The target is an acyl carrier protein from Serratia, a small protein of the kind that carries growing acyl chains between biosynthetic enzymes.

Target sequence: METIGQRVLGTLAKLQGINKSNMSIDADFFFDLEMDSLDRVEALTLLEQEFGMTIPLADAAKFSRVRDVVDYLTPHLSGV

The binder is an antibody Fv, and it begins as: VH: DVQLQESGPGLVKPSQSLSLTCTVTGYSLTSAQAGNWIRQFPGNKLEWMGYIKRDGRTYYNPSLKSRISITRDTSKNQFFLQLNSVTTEDTATYYCAIHVSGREYWGQGTLVTVSA VL: DIVLTQSPTIMSVSPGEKVTLTCSASSSAVLPILYWYQQKPGSSPKVWIYSASNLASGVPARFSGSGSGTSYSLTISSMEAEDAASYFCLQDYLANFTFGGGTKLELK

Structure prediction before any mutation:
Amino acid sequence: METIGQRVLGTLAKLQGINKSNMSIDADFFFDLEMDSLDRVEALTLLEQEFGMTIPLADAAKFSRVRDVVDYLTPHLSGV
Amino acid sequence: DVQLQESGPGLVKPSQSLSLTCTVTGYSLTSAQAGNWIRQFPGNKLEWMGYIKRDGRTYYNPSLKSRISITRDTSKNQFFLQLNSVTTEDTATYYCAIHVSGREYWGQGTLVTVSA
Amino acid sequence: DIVLTQSPTIMSVSPGEKVTLTCSASSSAVLPILYWYQQKPGSSPKVWIYSASNLASGVPARFSGSGSGTSYSLTISSMEAEDAASYFCLQDYLANFTFGGGTKLELK
Repeated sequence: METIGQRVLGTLAKLQGINKSNMSIDADFFFDLEMDSLDRVEALTLLEQEFGMTIPLADAAKFSRVRDVVDYLTPHLSGV
Repeated sequence: DVQLQESGPGLVKPSQSLSLTCTVTGYSLTSAQAGNWIRQFPGNKLEWMGYIKRDGRTYYNPSLKSRISITRDTSKNQFFLQLNSVTTEDTATYYCAIHVSGREYWGQGTLVTVSA
Repeated sequence: DIVLTQSPTIMSVSPGEKVTLTCSASSSAVLPILYWYQQKPGSSPKVWIYSASNLASGVPARFSGSGSGTSYSLTISSMEAEDAASYFCLQDYLANFTFGGGTKLELK
């Protein structure tokens, strides 16, 4: 059973074509992952598919690091 | 120590093709995230022309549509620009650039003049 | 086509004064990445600010960036002689990169 963090890292690492063990949860999307704007939209789509939810673009625009995605998702997935 | 150098002819006649090479030293292109071509016109306006990603996908400025091609040869650590059917409006300084670990490295630029 | 407009085209500022350069987009983009570049005569452009507000390595702390959507700014808290240069904004919108027309910042 994988944590939300492990699932996010796995999704982003697959997009980047790397092993998730090589991606830090503190990785910056621009500085460390070197994502352009198209990469960010692709990542958002894959994250929505992985977690079965919609992430509004206004919220996604605030993500700077992988951890920001995990922090965003955690209350949306754990609260019911 | 990452360095980029543009090379190619400085003078091209209208209706011909412009071909430039970017030679990269101090870093492997197999590891670079993108190879970019940018030009600066007389009057200092900048235009991003296109880039080639590490996986080989290319993205081009829509204004250049089917006239532009960007390719690479990772065995020579080079990437290339071809711009077809040039006019005097293509006269500019042409730069290559790569993005590595959150840093951008640019060449010094090469002036290409399109003149009869 | 999103157009980036930088105003003014030329700005003259005395040493020690606050400088604000603006970059306006003609419409909103989906998840854009906004950059600022500095260019001095005879040199290639250098990325100065990335993702609207993050200073590139080696950029003095007197620089800052802000904004979102269609309105962005670059601020120098206290003008220094070395800051005289041309400044360009660049927007990455779905791998479509568009430069603003630039502002030439001169020391008065």

The site mixes acidic residues (Glu34, Asp36, Asp39) with hydrophobic ones (Phe30, Phe31, Leu38, Val41, Leu57). Binder residues carry H: or L: for the heavy or light chain and are numbered sequentially along each, while target residues have no prefix. All structures here are models, and all effects on binding are computed from them rather than measured.

At the start, H:Lys53 forms salt bridges with Asp36 and Asp39, L:Leu31 lies against Val41, Leu57, Ala60 and Ala61, and CDR-L3 holds Ser37 and Leu38. Each mutant is built on the running best and compared with it, and its substitutions are kept only if it does better.

H:Ala34Ile/H:Ser101Asn changes a CDR-H1 alanine with no steady contact and a CDR-H3 serine whose backbone hydrogen-bonds to Glu34. The pair is predicted to boost binding and becomes the running best. H:Ile34 now packs against Glu34 and bonds to it through its backbone, while H:Asn101 only grazes Asp32. The larger side chain at H:34 may fill unused space, though the two effects cannot be separated.

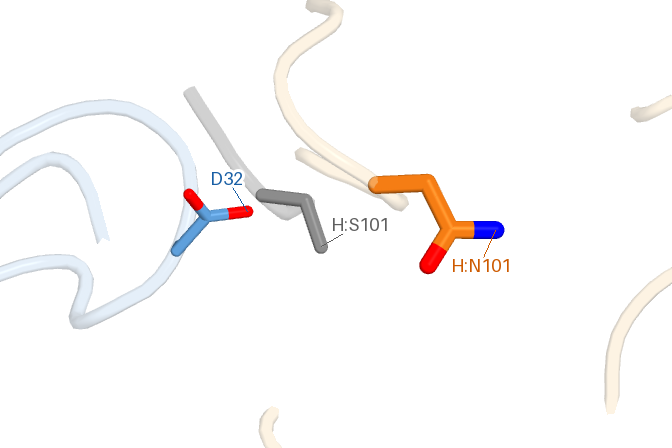
H:Ser101Asn near Asp32, with the old binder overlaid on the new pose, the old side chain gray, the new one orange and target residues blue. The close-ups each come from a single predicted structure, whose polar contacts are dashed; the text counts only contacts that most of the models share.

H:Tyr59Glu/H:Val100Ser replaces a CDR-H2 tyrosine resting on Leu38 and a CDR-H3 valine with no stable contact. Predicted binding is weaker. H:Glu59 hardly reaches Leu38, and H:Ser100 only brushes Glu34. A carboxylate is probably a poor replacement for a ring that covers a leucine, especially on an acidic surface.

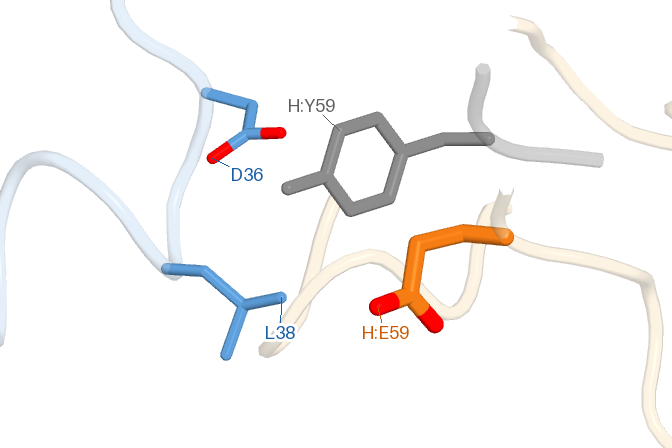
H:Tyr59Glu beside Asp36 and Leu38.

In H:Gln33Asn/L:Tyr35Ile, the glutamine being replaced just skims Glu34, and the CDR-L1 tyrosine packs on Phe30. Computed binding goes up, making this the running best. H:Asn33 packs against Glu34 and adds a backbone hydrogen bond to it, L:Ile35 keeps the Phe30 contact, and H:Arg57 gains a salt bridge to Asp39. The two smaller side chains may let the loops settle closer.

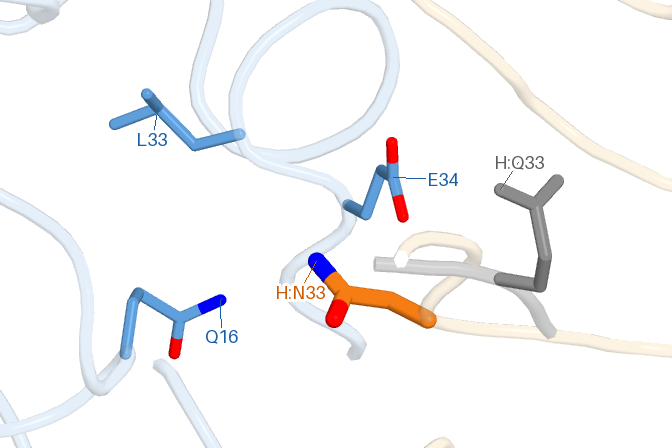
H:Gln33Asn with Gln16, Leu33 and Glu34, the old binder overlaid on the new pose.

H:Asn101Tyr/L:Tyr50Met alters an asparagine at the fringe of Glu34 and a framework tyrosine lying against Asp28 and Phe31. This is predicted to diminish binding. L:Met50 retains only Phe31, and H:Tyr101 barely meets Asp32. CDR-H3 gains contacts elsewhere, but the H:Asn33 backbone bond and the H:Arg57 salt bridge disappear, and these losses may outweigh the gains.

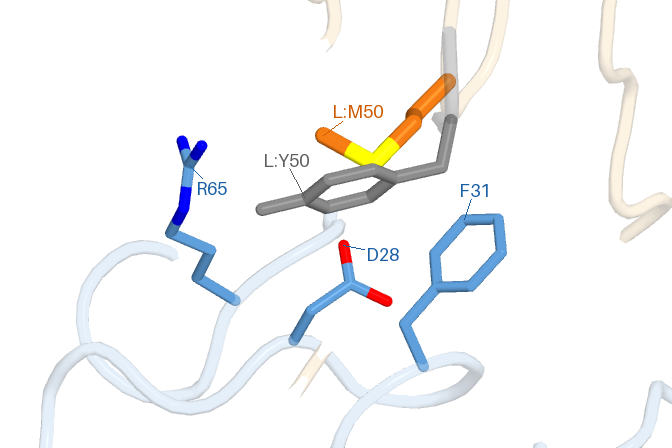
L:Tyr50Met among Asp28, Phe31 and Arg65.

H:Ile34Phe/H:Arg54His/H:His99Ile/H:Arg103Ser touches all three heavy-chain CDRs. Beforehand, H:Ile34 packs on Glu34, H:Arg54 bonds to the Gln16 backbone, H:His99 contacts Phe31 and Glu34 and bonds to the Phe31 backbone, and H:Arg103 grazes Phe31. The combination is predicted to be advantageous and is carried forward as the running best.

H:Phe34 spans Phe30, Glu34 and Asp36, and H:Ile99 covers both phenylalanines as well as Glu34. H:His54 rests on Gly17, and H:Ser103 has no steady partner. New backbone-directed bonds link H:Asn33 to Gly17 and H:Gly102 to Phe31, although the H:Arg57 salt bridge is lost. Better burial of the aromatic patch is a plausible reason, but the credit belongs to the group.

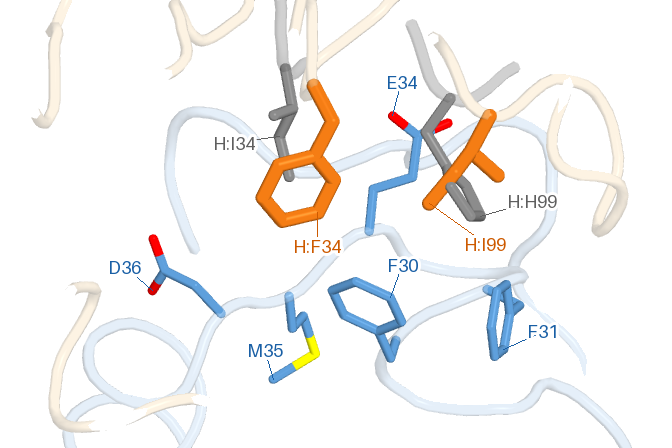
H:His99Ile and H:Ile34Phe against Phe30, Phe31, Glu34, Met35 and Asp36.

H:Ile99Leu/L:Val30Asp changes the isoleucine over Phe30, Phe31 and Glu34, and a CDR-L1 valine that touches Leu57. Computed binding goes down. Both new residues keep the same partners, so the contacts explain little. Placing a charge against Leu57 may be costly, or leucine's different branching may fit less closely.

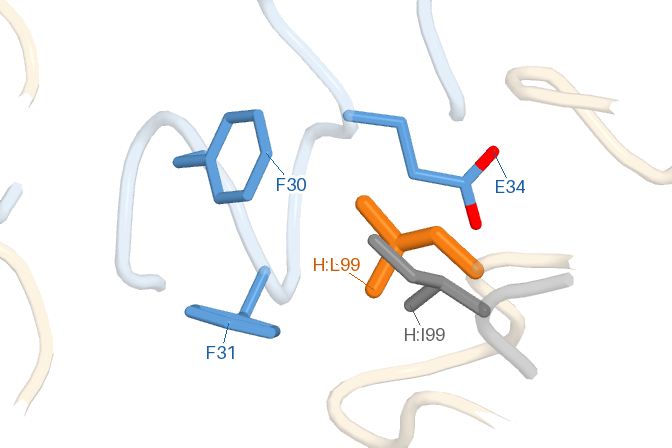
H:Ile99Leu next to Phe30, Phe31 and Glu34.

H:Phe34Ile/L:Val30Asp pairs the same light-chain substitution with removal of the ring that spans Phe30, Glu34 and Asp36. Predicted binding is much weaker. H:Ile34 scarcely touches Glu34, and the bonds from H:Asn33 to Gly17 and from L:Leu31 to Arg40 vanish. Since the previous mutant also carries L:Asp30 and suffers less, the steeper drop points to the missing phenylalanine.

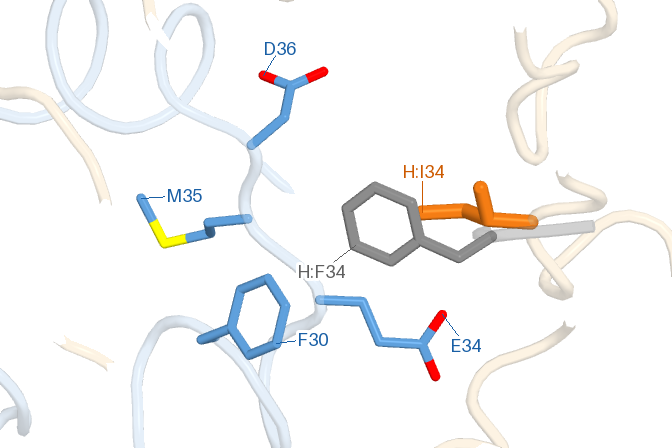
H:Phe34Ile with Phe30, Glu34, Met35 and Asp36.

H:Ser31Asp/H:Phe34Ser/H:Glu104Gln/L:Ile35Tyr replaces a serine with no steady contact, the same phenylalanine, a glutamate at the edge of Phe31, and the isoleucine on Phe30 and Phe31. The set is predicted to be severely damaging. The model finds no reliable binding pose, so new contacts cannot be read. Changing two residues that both cover Phe30 is a possible cause.

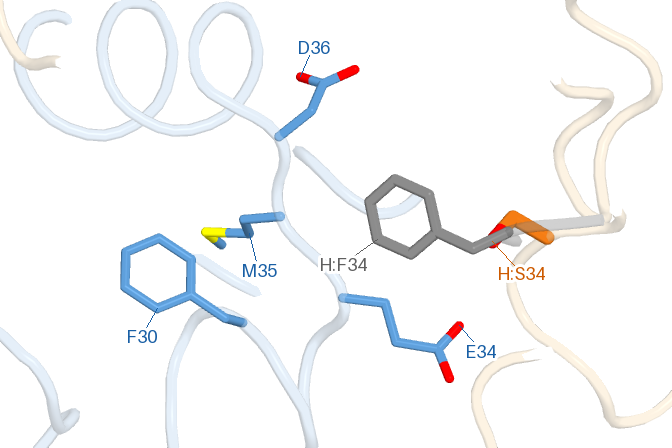
H:Phe34Ser with Phe30, Glu34, Met35 and Asp36.

H:Ala32Val/L:Tyr50Glu involves an alanine that skims Glu34 and the tyrosine that packs on Asp28 and Phe31, now also hydrogen-bonded to Arg65. The mutant is predicted to diminish binding. H:Val32 remains marginal. L:Glu50 keeps Phe31 but loses the Arg65 bond and brings its negative charge close to Asp28, so repulsion probably adds to the cost of losing the ring.

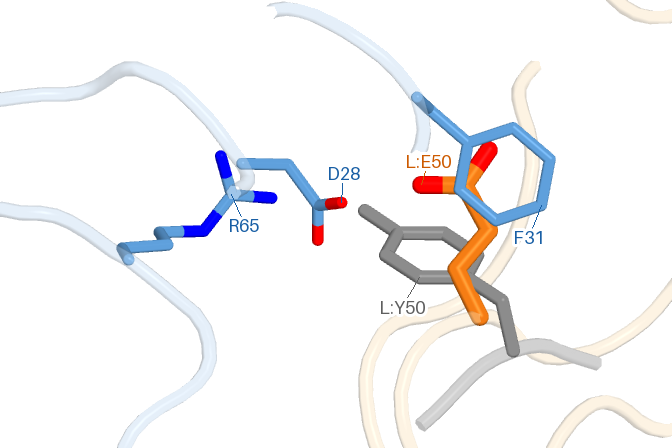
L:Tyr50Glu among Asp28, Phe31 and Arg65.

H:Asn33Asp/H:Phe34Trp/L:Ile33Pro/L:Phe97His changes four interface residues. H:Asn33 bonds to the Gly17 and Ile18 backbones and to Glu34, H:Phe34 spans Phe30, Glu34 and Asp36, L:Ile33 touches Phe30 and Arg40, and L:Phe97 touches Phe30 and Asp36. Computed binding falls sharply. H:Trp34 keeps its predecessor's partners and adds Met35, but H:Asp33 and L:His97 lose steady contact, and L:Pro33 holds only Phe30. Aspartate lacks asparagine's side-chain hydrogen-bond donor and may be repelled by Glu34. The tryptophan cannot be judged amid these losses.

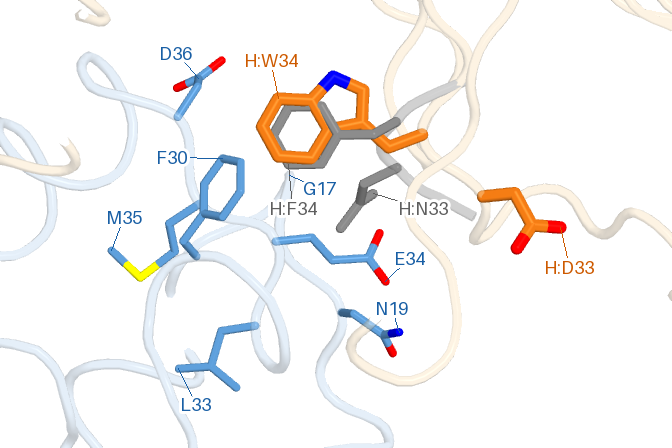
H:Phe34Trp and H:Asn33Asp with Gly17, Asn19, Phe30, Glu34 and neighboring residues.

L:Leu31Phe/L:Tyr50Glu enlarges the leucine that sits against Arg40, Val41 and Ala60, and again replaces the tyrosine at Asp28, Phe31 and Arg65. Predicted binding is far weaker. L:Glu50 touches only Phe31, while L:Phe31 reaches the target's Phe29, Leu44, Phe63 and Val69. The drop exceeds that of the earlier L:Glu50 mutant, which suggests that the ring pushes too deeply into the target's hydrophobic interior. More contacts need not mean a better fit.

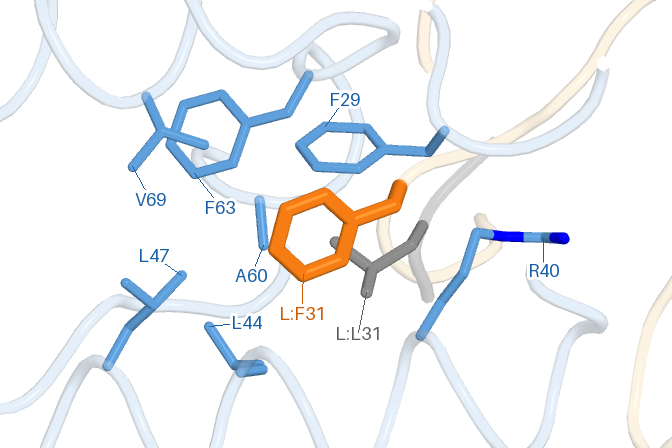
L:Leu31Phe among Phe29, Arg40, Leu44, Phe63 and Val69, the old binder overlaid on the new pose.

H:Tyr27Phe/L:Leu31Lys/L:Ile35Ser/L:Asp92Pro changes a tyrosine that grazes Asn19, the leucine on Arg40, Val41 and Ala60, the isoleucine on Phe30 and Phe31, and a CDR-L3 aspartate bonded to both the backbone and side chain of Ser37. It is predicted to diminish binding greatly. No trustworthy pose emerges. Lysine would put a positive charge beside Arg40, serine offers little hydrophobic cover, and proline cannot reproduce the aspartate's bonds, so any of these could contribute.

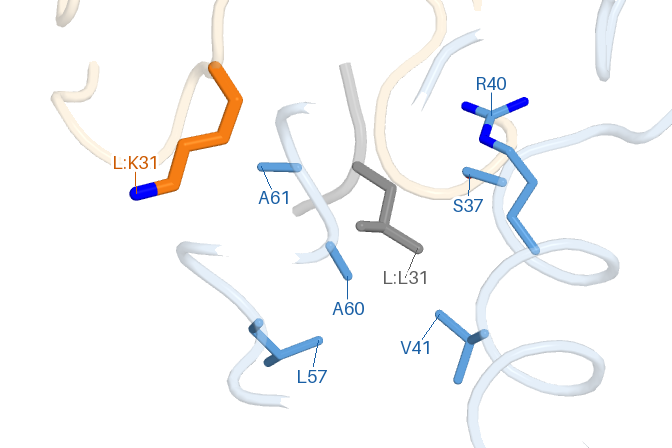
L:Leu31Lys near Arg40, Val41, Leu57 and Ala60, the mutant overlaid on the earlier design's pose.

In H:Tyr27Asn/L:Tyr50Leu/L:Asp92Val/L:Ala95Tyr, the outgoing residues are the tyrosine near Asn19, the tyrosine at Asp28, Phe31 and Arg65, the aspartate bonded to Ser37, and an alanine that packs on Leu38 and binds Ser37 through its backbone. Computed binding drops steeply. H:Asn27 makes no steady contact, L:Leu50 keeps only Phe31, L:Val92 meets Phe30, and L:Tyr95 stays on Leu38. Positions L:92 and L:95 both lose their bonds to Ser37, and H:Asn33 changes partners. Hydrophobic contact apparently does not make up for this polar network.

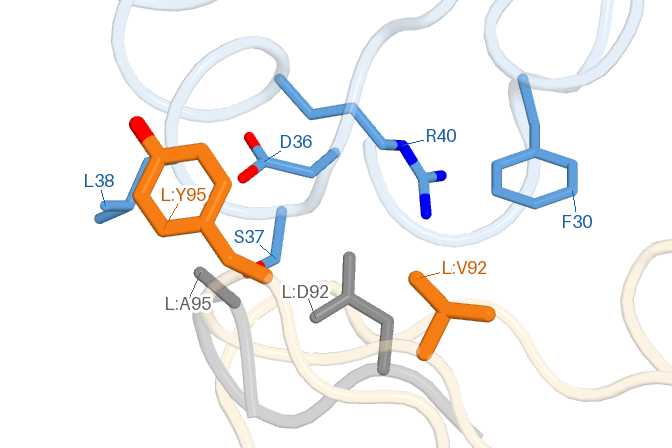
L:Asp92Val and L:Ala95Tyr around Phe30, Ser37, Leu38 and Arg40.

H:Phe34Ile/L:Ile35Tyr restores earlier residues at two positions that both touch Phe30, the first also contacting Glu34 and Asp36 and the second Phe31. The pair is predicted to be highly damaging. H:Ile34 retains only Glu34 and L:Tyr35 only Phe30, and H:Asn33 loses its bond to Gly17. Isoleucine at H:34 belonged to an improvement when it replaced alanine, but it seems too small to do the work of phenylalanine.

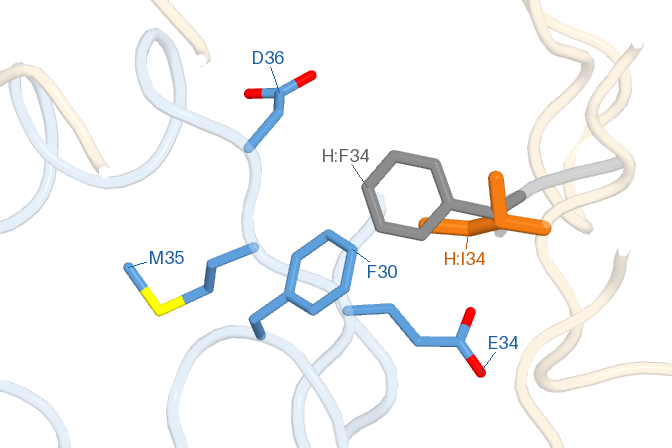
H:Phe34Ile beside Phe30, Glu34, Met35 and Asp36.

H:Asp55Glu/L:Ile33Ala/L:Ile35Ser/L:Asp92Gly lengthens an aspartate at the margin of Gln16 and Gly17. It also trims L:Ile33 (on Phe30 and Arg40), L:Ile35 (on Phe30 and Phe31) and L:Asp92 (on Ser37). Predicted binding is much weaker, and the model cannot place the antibody with confidence. Shrinking three side chains probably removes too much packing and hydrogen bonding at once.

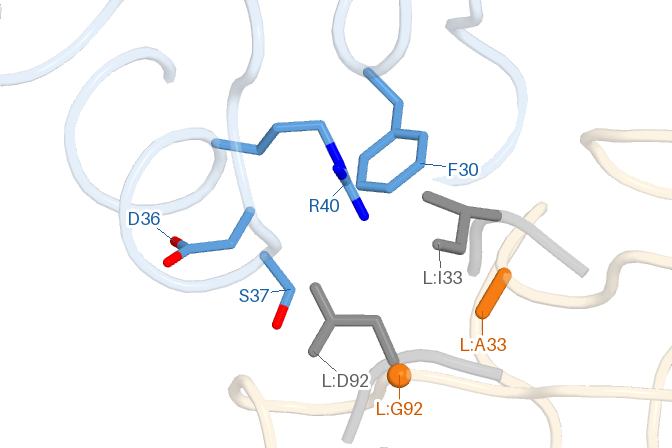
L:Asp92Gly and L:Ile33Ala near Phe30, Asp36, Ser37 and Arg40, the mutant overlaid on the earlier design's pose.

H:Phe34His/H:Glu104Tyr exchanges the ring over Phe30, Glu34 and Asp36, along with the glutamate that brushes Phe31. Computed binding goes down markedly. H:Tyr104 does pack on Phe31, but H:His34 touches only Glu34, and the H:Asn33 bond to Gly17 is lost. A smaller, more polar ring appears unable to bridge to Phe30.

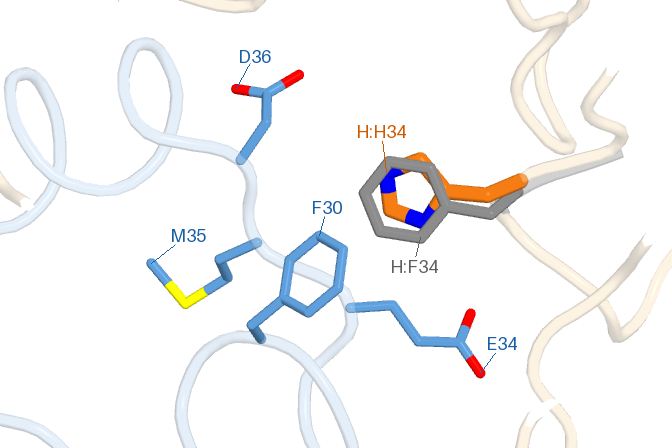
H:Phe34His with Phe30, Glu34, Met35 and Asp36.

H:Ala32Val/H:Phe34Glu/H:Asp55Asn/H:Glu104Gln changes the same phenylalanine and three residues that lightly touch Glu34, the Gln16–Gly17 loop and Phe31, respectively. This is predicted to be very damaging. The three peripheral contacts stay slight. H:Glu34 makes a backbone bond to the target's Glu34 but sets like charges side by side, and H:Gly102 loses its bond to Phe31. Repulsion and the uncovering of Phe30 are the likely causes.

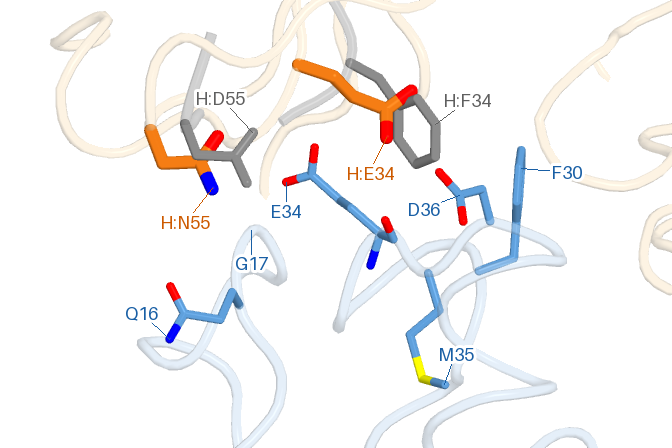
H:Phe34Glu and H:Asp55Asn with Gln16, Gly17, Phe30, Glu34 and Asp36.

The best design overall is therefore the one produced by H:Ile34Phe/H:Arg54His/H:His99Ile/H:Arg103Ser. Relative to the start, it is H:Gln33Asn/H:Ala34Phe/H:Arg54His/H:His99Ile/H:Ser101Asn/H:Arg103Ser/L:Tyr35Ile. Its interface is modelled with confidence, and its predicted binding is far stronger.

Final sequence: VH: DVQLQESGPGLVKPSQSLSLTCTVTGYSLTSANFGNWIRQFPGNKLEWMGYIKHDGRTYYNPSLKSRISITRDTSKNQFFLQLNSVTTEDTATYYCAIIVNGSEYWGQGTLVTVSA VL: DIVLTQSPTIMSVSPGEKVTLTCSASSSAVLPILIWYQQKPGSSPKVWIYSASNLASGVPARFSGSGSGTSYSLTISSMEAEDAASYFCLQDYLANFTFGGGTKLELK

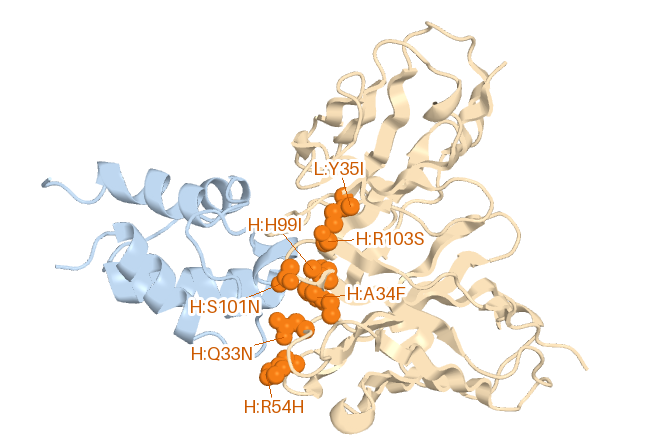
The final complex, with the target pale blue, the binder pale orange and side chains that differ from the start as orange spheres.

For this target, the predictions favor hydrophobic cover over Phe30 and Phe31, supplied by phenylalanine at H:34 and L:97 and isoleucine at H:99, L:33 and L:35. The evidence is strongest for H:34, although no substitution is tested alone. They also favor leucine at L:31 beside Val41 and Ala60, tyrosine at H:59 on Leu38, and tyrosine at L:50, which packs on Phe31 while bonding to Arg65.

Around this packing, the favored design uses well-placed polar groups: asparagine at H:33 for the Gly17 and Ile18 backbones, aspartate at L:92 for Ser37, and the unvaried H:Lys53 for Asp36 and Asp39. The predictions argue against new carboxylates near Asp28 or Glu34 or on Leu38 and Leu57, smaller or more polar replacements over Phe30, a bulky or charged residue at L:31, and giving up the hydrogen bonds to Ser37.